Minibinder designs against a DUF4189 domain-containing protein

A tryptophan on a strand, flanked by proline-rich loops and several charged side chains, marked the site on this DUF4189 domain-containing protein from Gammaproteobacteria. The starting binder was a helical protein of 65 residues. All structures and binding outcomes here were computed predictions, and none was measured.

Target sequence: MQCLPDDPQYNQSAPPRPTGEWIKTWGAIAGSNATGESGAVVGKFSESEAREAALRLCAEGAAKDCKVNLVYRNQCAAVVSSKTDSFFQGAESEEIALDLAMTNCEKLGSPCSVIYSACTDPVFRKY

Starting binder: MKKEELIKLLEKHPNKIEYVAFYLDQDSKNYKEYAKEMKENIKKYVDAMTDEQAELALKQLKELI

This is the structural model for those sequences.
Amino acid sequence: MQCLPDDPQYNQSAPPRPTGEWIKTWGAIAGSNATGESGAVVGKFSESEAREAALRLCAEGAAKDCKVNLVYRNQCAAVVSSKTDSFFQGAESEEIALDLAMTNCEKLGSPCSVIYSACTDPVFRKY
Amino acid sequence: MKKEELIKLLEKHPNKIEYVAFYLDQDSKNYKEYAKEMKENIKKYVDAMTDEQAELALKQLKELI
Repeated sequence: MQCLPDDPQYNQSAPPRPTGEWIKTWGAIAGSNATGESGAVVGKFSESEAREAALRLCAEGAAKDCKVNLVYRNQCAAVVSSKTDSFFQGAESEEIALDLAMTNCEKLGSPCSVIYSACTDPVFRKY
Repeated sequence: MKKEELIKLLEKHPNKIEYVAFYLDQDSKNYKEYAKEMKENIKKYVDAMTDEQAELALKQLKELI
């Protein structure tokens, strides 16, 4: 009976109770200016958890100056770098984040490359 | 009123439509297919919701944006 998305009457019956809910998730990106080491996570259930996990990953090596460069929720992120600068961008899609980061990097006139991109998507939690 | 707000927010956040389309097809794995069609005519699919479905969808959408 669930076959007709083109029927404007599709949901005329009493609605079933929802079977779950979408839960927001957080991502974070941390880095070290001194060593170039980095850490990135997605899928965390709080901002503080995402920040802490990214910092731990960044600090696994020799870096002593790790800081969070970007935190984001229910969206995507990209990092684009030249020899001298890194650009951290959040956006509604990976494509938009990459485009914005690349555009900002290219303004400097140096070659730019994509370092990272990811999304932190809501997760479904059944009741 | 809830439907009008829902339509406006979905138009601004098309990447979130699939999470709202879930509320139209909770018993099926096909909600992503509904999301594709819903992107083409948001008003049609929101107007077809019950008031309860629209209220739940709006509440969920606000949490995700």

The first design combined the binder replacements Y19G, A48Y and Q53D. Y19, on helix 2, had rested against the target's W22 and P122 and hydrogen-bonded to W22 through its own backbone. A48 had grazed target N11, and Q53 had touched target P15. Predicted affinity fell sharply, and the binder could not be placed reliably. Stripping the ring from a tryptophan and proline surface was a plausible cause, though any of the three could have contributed.

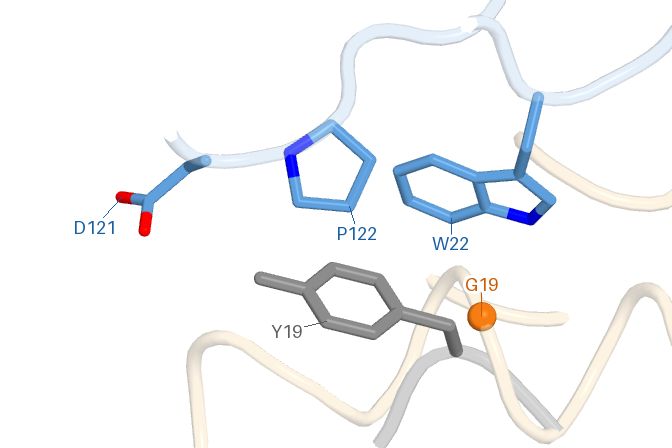
Y19G near target W22, D121 and P122, with the old side chain in gray, the new one in orange and target residues in blue. Only one of the repeated predictions is pictured each time, with dashes for its possible hydrogen bonds; the text goes by what most predictions agree on, which may be fewer bonds.

Next came H13T, E37N and Q60L. H13 had brushed target E92, and E37 had touched target P5. Q60, on helix 5, had leaned on target W22 and hydrogen-bonded to its backbone. The computed change in binding was a large decrease, with no dependable pose. A leucine side chain cannot make that hydrogen bond, which may have mattered, but Q60L was not tested alone.

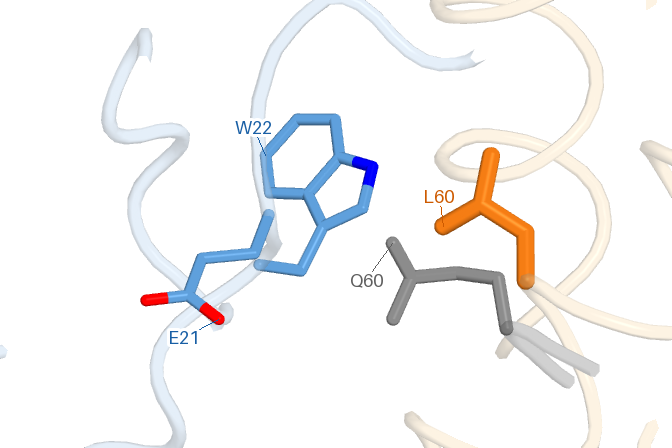
Q60L beside target E21 and W22.

The third design carried N15E, T50S and E52K. N15 had contacted target E92 and hydrogen-bonded to its backbone, while E52 had touched target P15 and T50 had just reached it. Predicted binding deteriorated badly against the starting design, and the binder's position became uncertain. Both charge changes were suspects, since N15E put an acid near target E92 and E52K put a base near the loop carrying target R17.

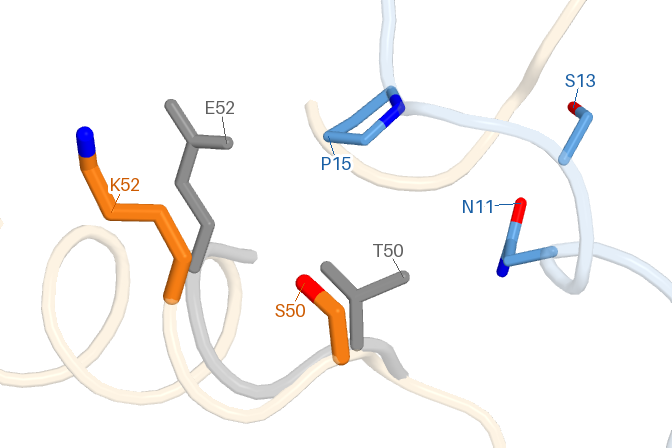
E52K and T50S near target N11, S13 and P15, with the variant laid onto the earlier design's pose.

N15E was then examined alone, replacing the same neighbor of target E92. The prediction was reduced binding, though less severely than with all three replacements. E15 held no steady contact, and the binder shifted. Its K16 lost target N74 and its I65 lost target R73, while E52 gained a salt bridge to target R17 and E63 a backbone hydrogen bond to target K24. Repulsion between E15 and target E92 was the likely trigger.

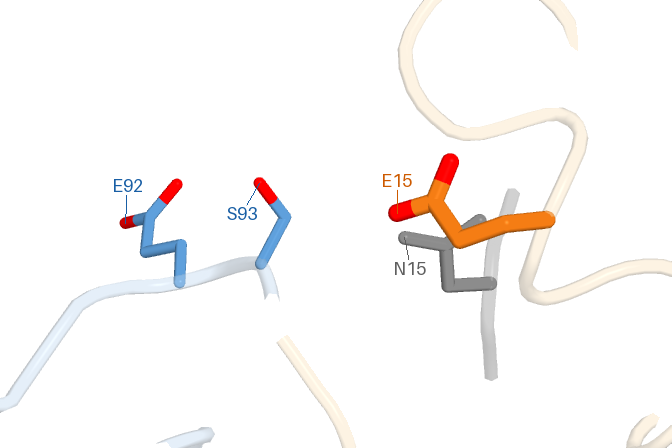
N15E beside target E92 and S93.

Y23F removed the hydroxyl from a helix 2 ring that had lain against target P18. The variant's predicted affinity was about the same, and the starting design was kept. F23 still met P18 and also reached target E21, with a few contacts gained or lost elsewhere. The hydroxyl appeared dispensable.

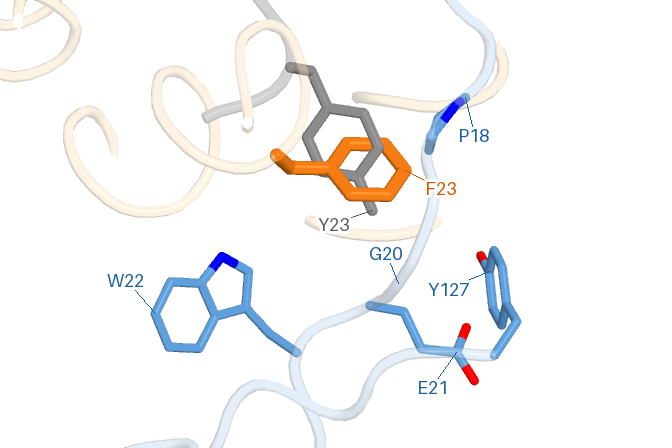
Y23F among target P18, G20, E21, W22 and Y127.

The following design combined Q26G, Y45F and L64I. Q26, in a loop, had touched target P18 and hydrogen-bonded to the backbone of target T19, and Y45 had touched target P5. L64, on helix 5, had sat against target W22 and P122, its backbone bonded to target N74. The computed change in binding was an increase, making this the best design so far, and all three replacements were carried forward. The pose shifted, G26 and F45 made no steady contacts, and I64 kept those of the leucine. Glycine may have freed the loop, or isoleucine may have fitted better, but the effects could not be separated.

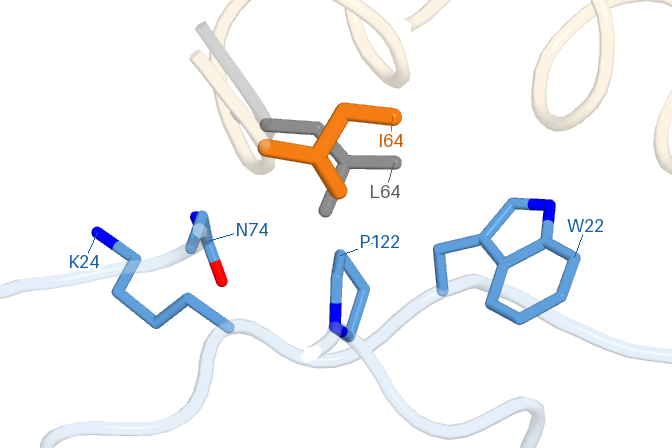
L64I among target W22, K24, N74 and P122.

F22M, I64Y and I65W were tried on that new background. The binder's F22 had rested on the target's W22 and F124, I64 had met target W22 and P122, and the backbone of I65 had bonded to target R73. Modelled binding deteriorated greatly versus the best design so far, leaving no trustworthy pose. Two bulky rings may have crowded the binder's C-terminus, and methionine may have been a poor substitute for a flat ring between aromatic residues.

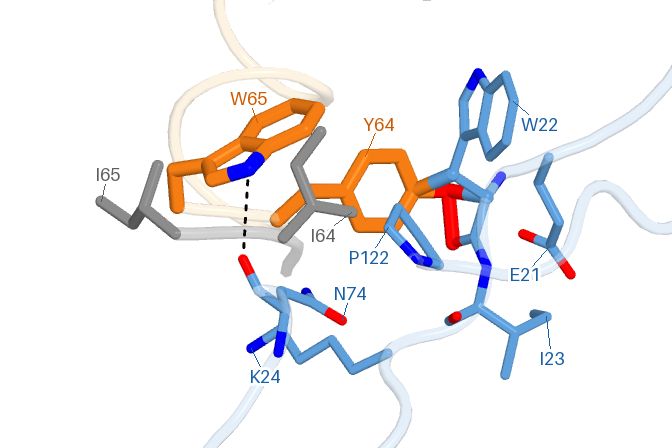
I64Y and I65W near target E21, W22, I23, K24, N74 and P122.

Another design took Y19E, E63D and I64Q. Y19 and I64 had shared the target's W22 and P122, while E63 had formed a salt bridge with target K24 and a backbone hydrogen bond to target N74. The prediction was much weaker binding, without a settled placement. Polar side chains probably suited the nonpolar patch poorly, and the shorter aspartate may have struggled to reach the lysine.

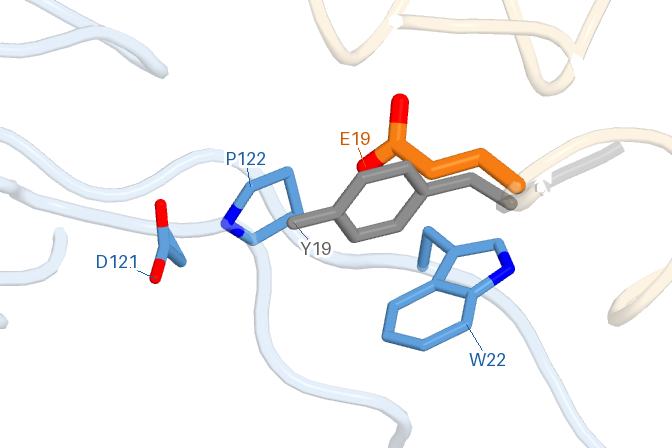
Y19E near target W22, D121 and P122, with the variant laid onto the earlier design's pose.

Y19F, F22K and E63Q altered the two binder rings on target W22 and the acid paired with target K24. Predicted affinity decreased. In a shifted pose, F19 kept the tyrosine's contacts and K22 still lay along target W22 and F124. Q63 retained the backbone bond to target N74 but lost the salt bridge. That loss, or the lysine's charge beside aromatic rings, could have accounted for the decline.

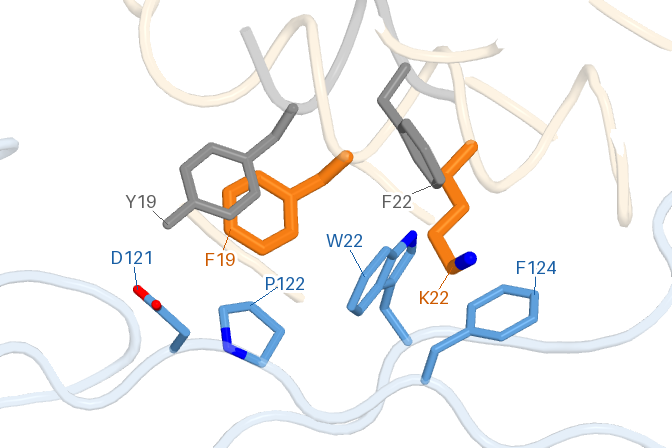
Y19F and F22K near target W22, D121, P122 and F124.

N15M changed a helix 2 asparagine that still touched target E92. The computed change in binding was an increase, and this became the best design so far. M15 only brushed E92, so the contacts did not explain the gain. Unlike the earlier glutamate, methionine brought no negative charge toward E92, and it generally favors a helix more than asparagine does.

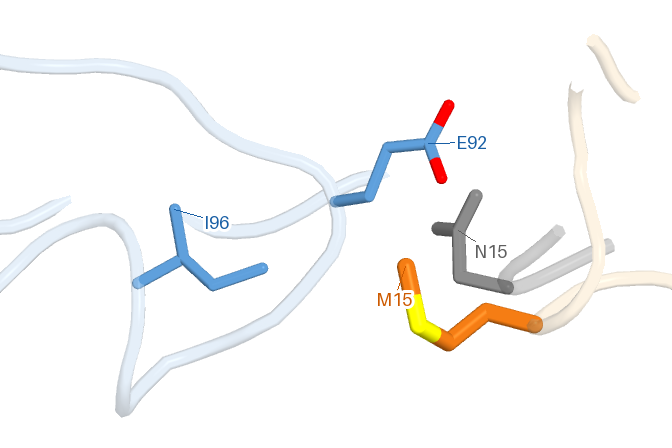
N15M near target E92 and I96.

Y19H, D25E and F45Y followed. Y19 had been lying on target W22 and P122, whereas D25 and F45 had no steady partners. Predicted binding deteriorated steeply against the best design so far. The pose moved, yet H19 kept the same contacts, and E25 and Y45 gained none. The smaller, more polar histidine may have covered the patch less well, although the contacts alone showed no cause.

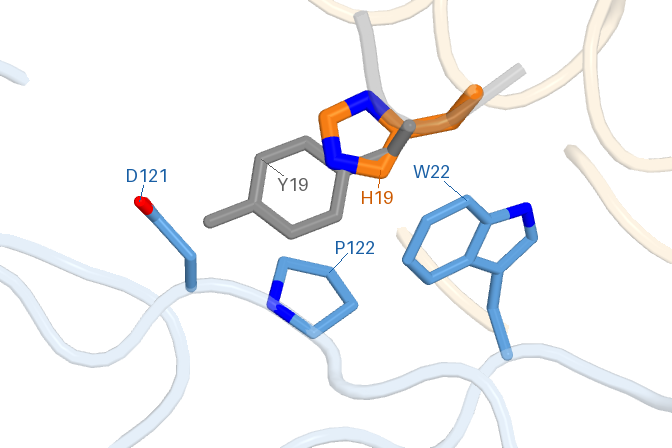
Y19H near target W22, D121 and P122.

K29E reversed the charge of a loop residue with no steady target contact. The prediction was essentially unchanged binding, and the replacement was not kept. E29 also stayed clear of the target despite a shift in pose, which probably explained why its charge mattered little.

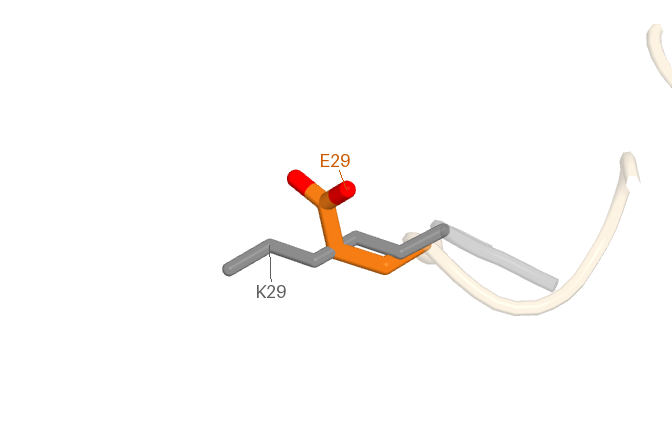
K29E, with no target residue close enough to be drawn.

Y19H, F22M and I64V together changed three binder residues that had surrounded target W22, with Y19 and I64 also touching target P122 and F22 touching target F124. Predicted affinity dropped a long way, and no reliable complex emerged. Each new side chain was smaller, so the combination probably left the tryptophan poorly covered.

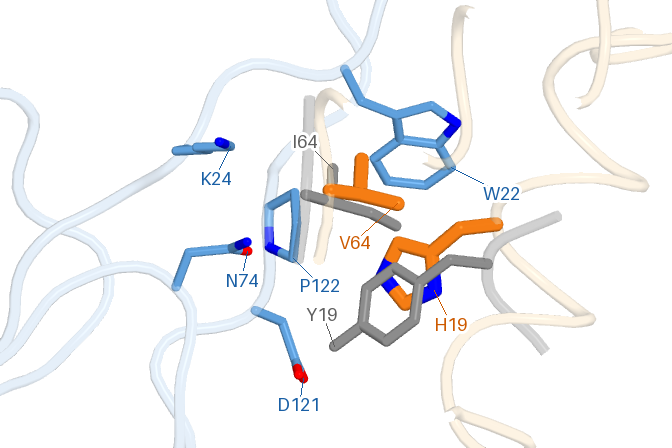
I64V and Y19H near target W22, K24, N74, D121 and P122.

I65Q replaced the binder's last residue, whose backbone had hydrogen-bonded to target R73. The computed change in binding was a large decrease, and the pose was no longer dependable. Glutamine has the same backbone, so that contact did not explain the result. The isoleucine side chain may have helped hold the end of the binder in position.

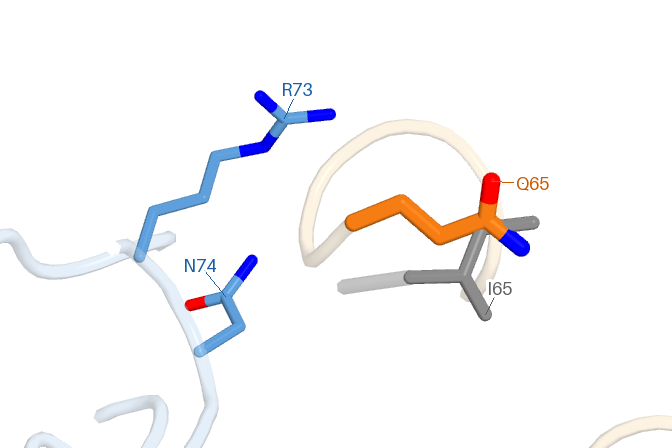
I65Q near target R73 and N74, with the variant laid onto the earlier design's pose.

A48E put an acid on helix 4, where alanine had lightly touched target L4 and D6. Predicted binding improved over the best design so far, and the replacement was carried forward. E48 made no steady contact, but the pose shifted and the binder's D25 came to rest against target P16. The benefit seemed indirect, perhaps arising from a better seating of the binder.

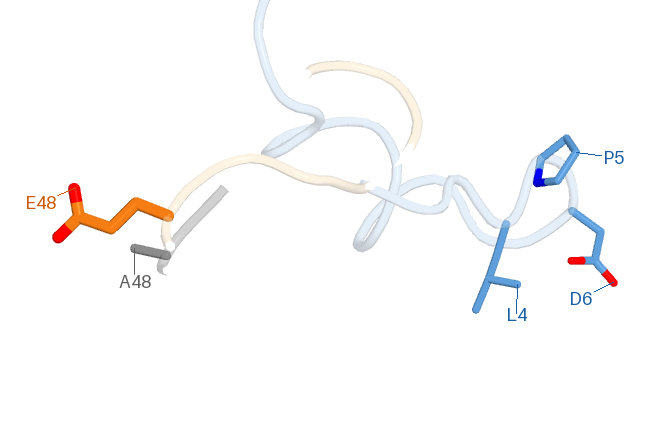
A48E near target L4, P5 and D6.

The next design held Y19H, D25T and L56F. Y19 had covered target W22 and P122, D25 had touched target P16, and L56, on helix 5, had met target P18. The prediction was greatly reduced binding, with no credible placement. Every design containing Y19H had now fared very poorly, which cast suspicion on it, though the lost acid or the larger ring at 56 could also have contributed.

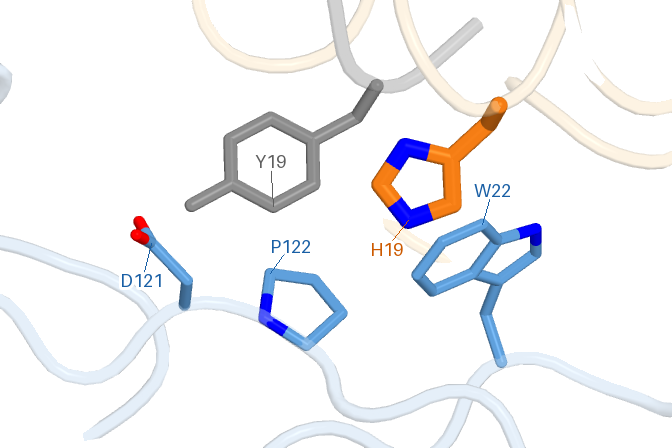
Y19H beside target W22, D121 and P122.

D25K reversed the charge of the loop residue lying against target P16. The variant's predicted affinity decreased sharply. K25 made no steady contact. With R17 next along the target chain, charge repulsion was a possible reason, as was the loss of a short side chain that fitted beside the proline.

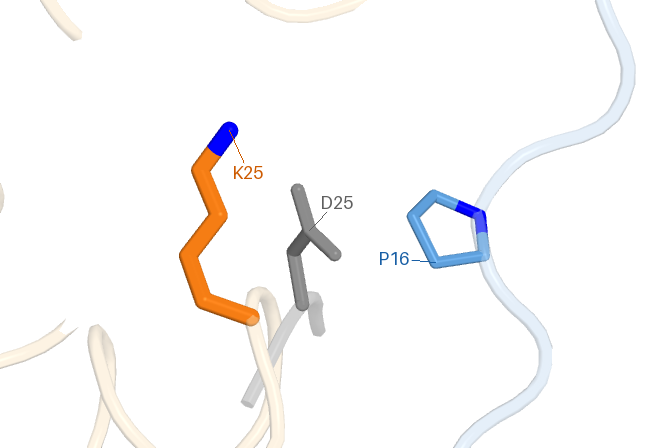
D25K near target P16.

Y23I put a branched aliphatic side chain in place of the ring spanning target P18, G20 and E21. The computed change in binding was a large decrease, and the binder could not be positioned with confidence. Since phenylalanine had been tolerated here, the flat aromatic face was probably what this stretch of the target needed.

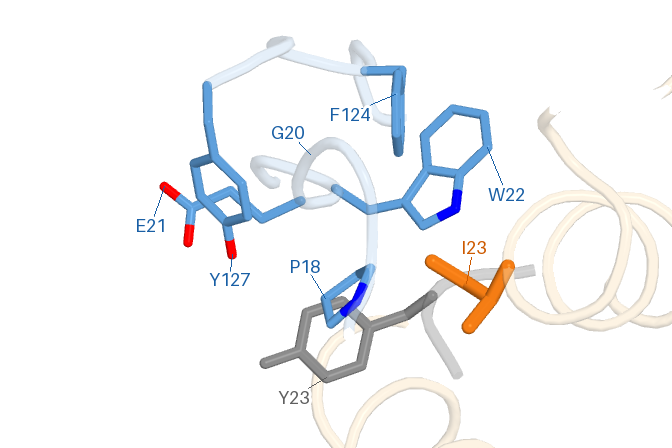
Y23I among target P18, G20, E21, W22, F124 and Y127.

The best design overall carried N15M, Q26G, Y45F, A48E and L64I. Its predicted binding was far better than that of the start, and its modelled interface was confident.

Final binder: MKKEELIKLLEKHPMKIEYVAFYLDGDSKNYKEYAKEMKENIKKFVDEMTDEQAELALKQLKEII

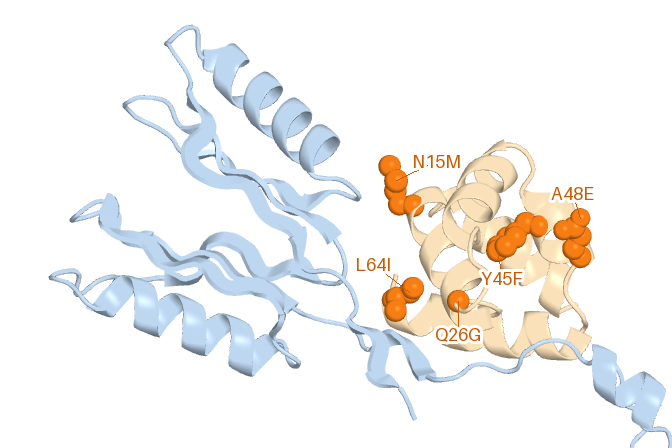
The whole final complex, with the target in pale blue, the binder in pale orange and side chains that differ from the start as orange spheres.

The predictions favored a binder that enclosed the target's W22, with aromatic rings at binder positions 19 and 22, glutamine at 60 bonding to the tryptophan's backbone, and isoleucine or leucine at 64. These preferences came from combined replacements, so their individual weights remained uncertain. Along the target's proline-rich stretch, the favored arrangement was tyrosine or phenylalanine at binder position 23 and leucine at 56 against P18, with aspartate at 25 against P16. Around this core, binder K16, E52 and E63 paired with target E92, R17 and K24, respectively, and the binder's C-terminal backbone bonded to target R73 and N74.

Single replacements supported methionine at 15 and glutamate at 48, although neither made a firm contact. They argued against glutamate at 15, isoleucine at 23, lysine at 25 and glutamine at 65. More tentatively, the predictions favored avoiding smaller or more polar side chains around target W22 and extra bulk at the binder's C-terminus.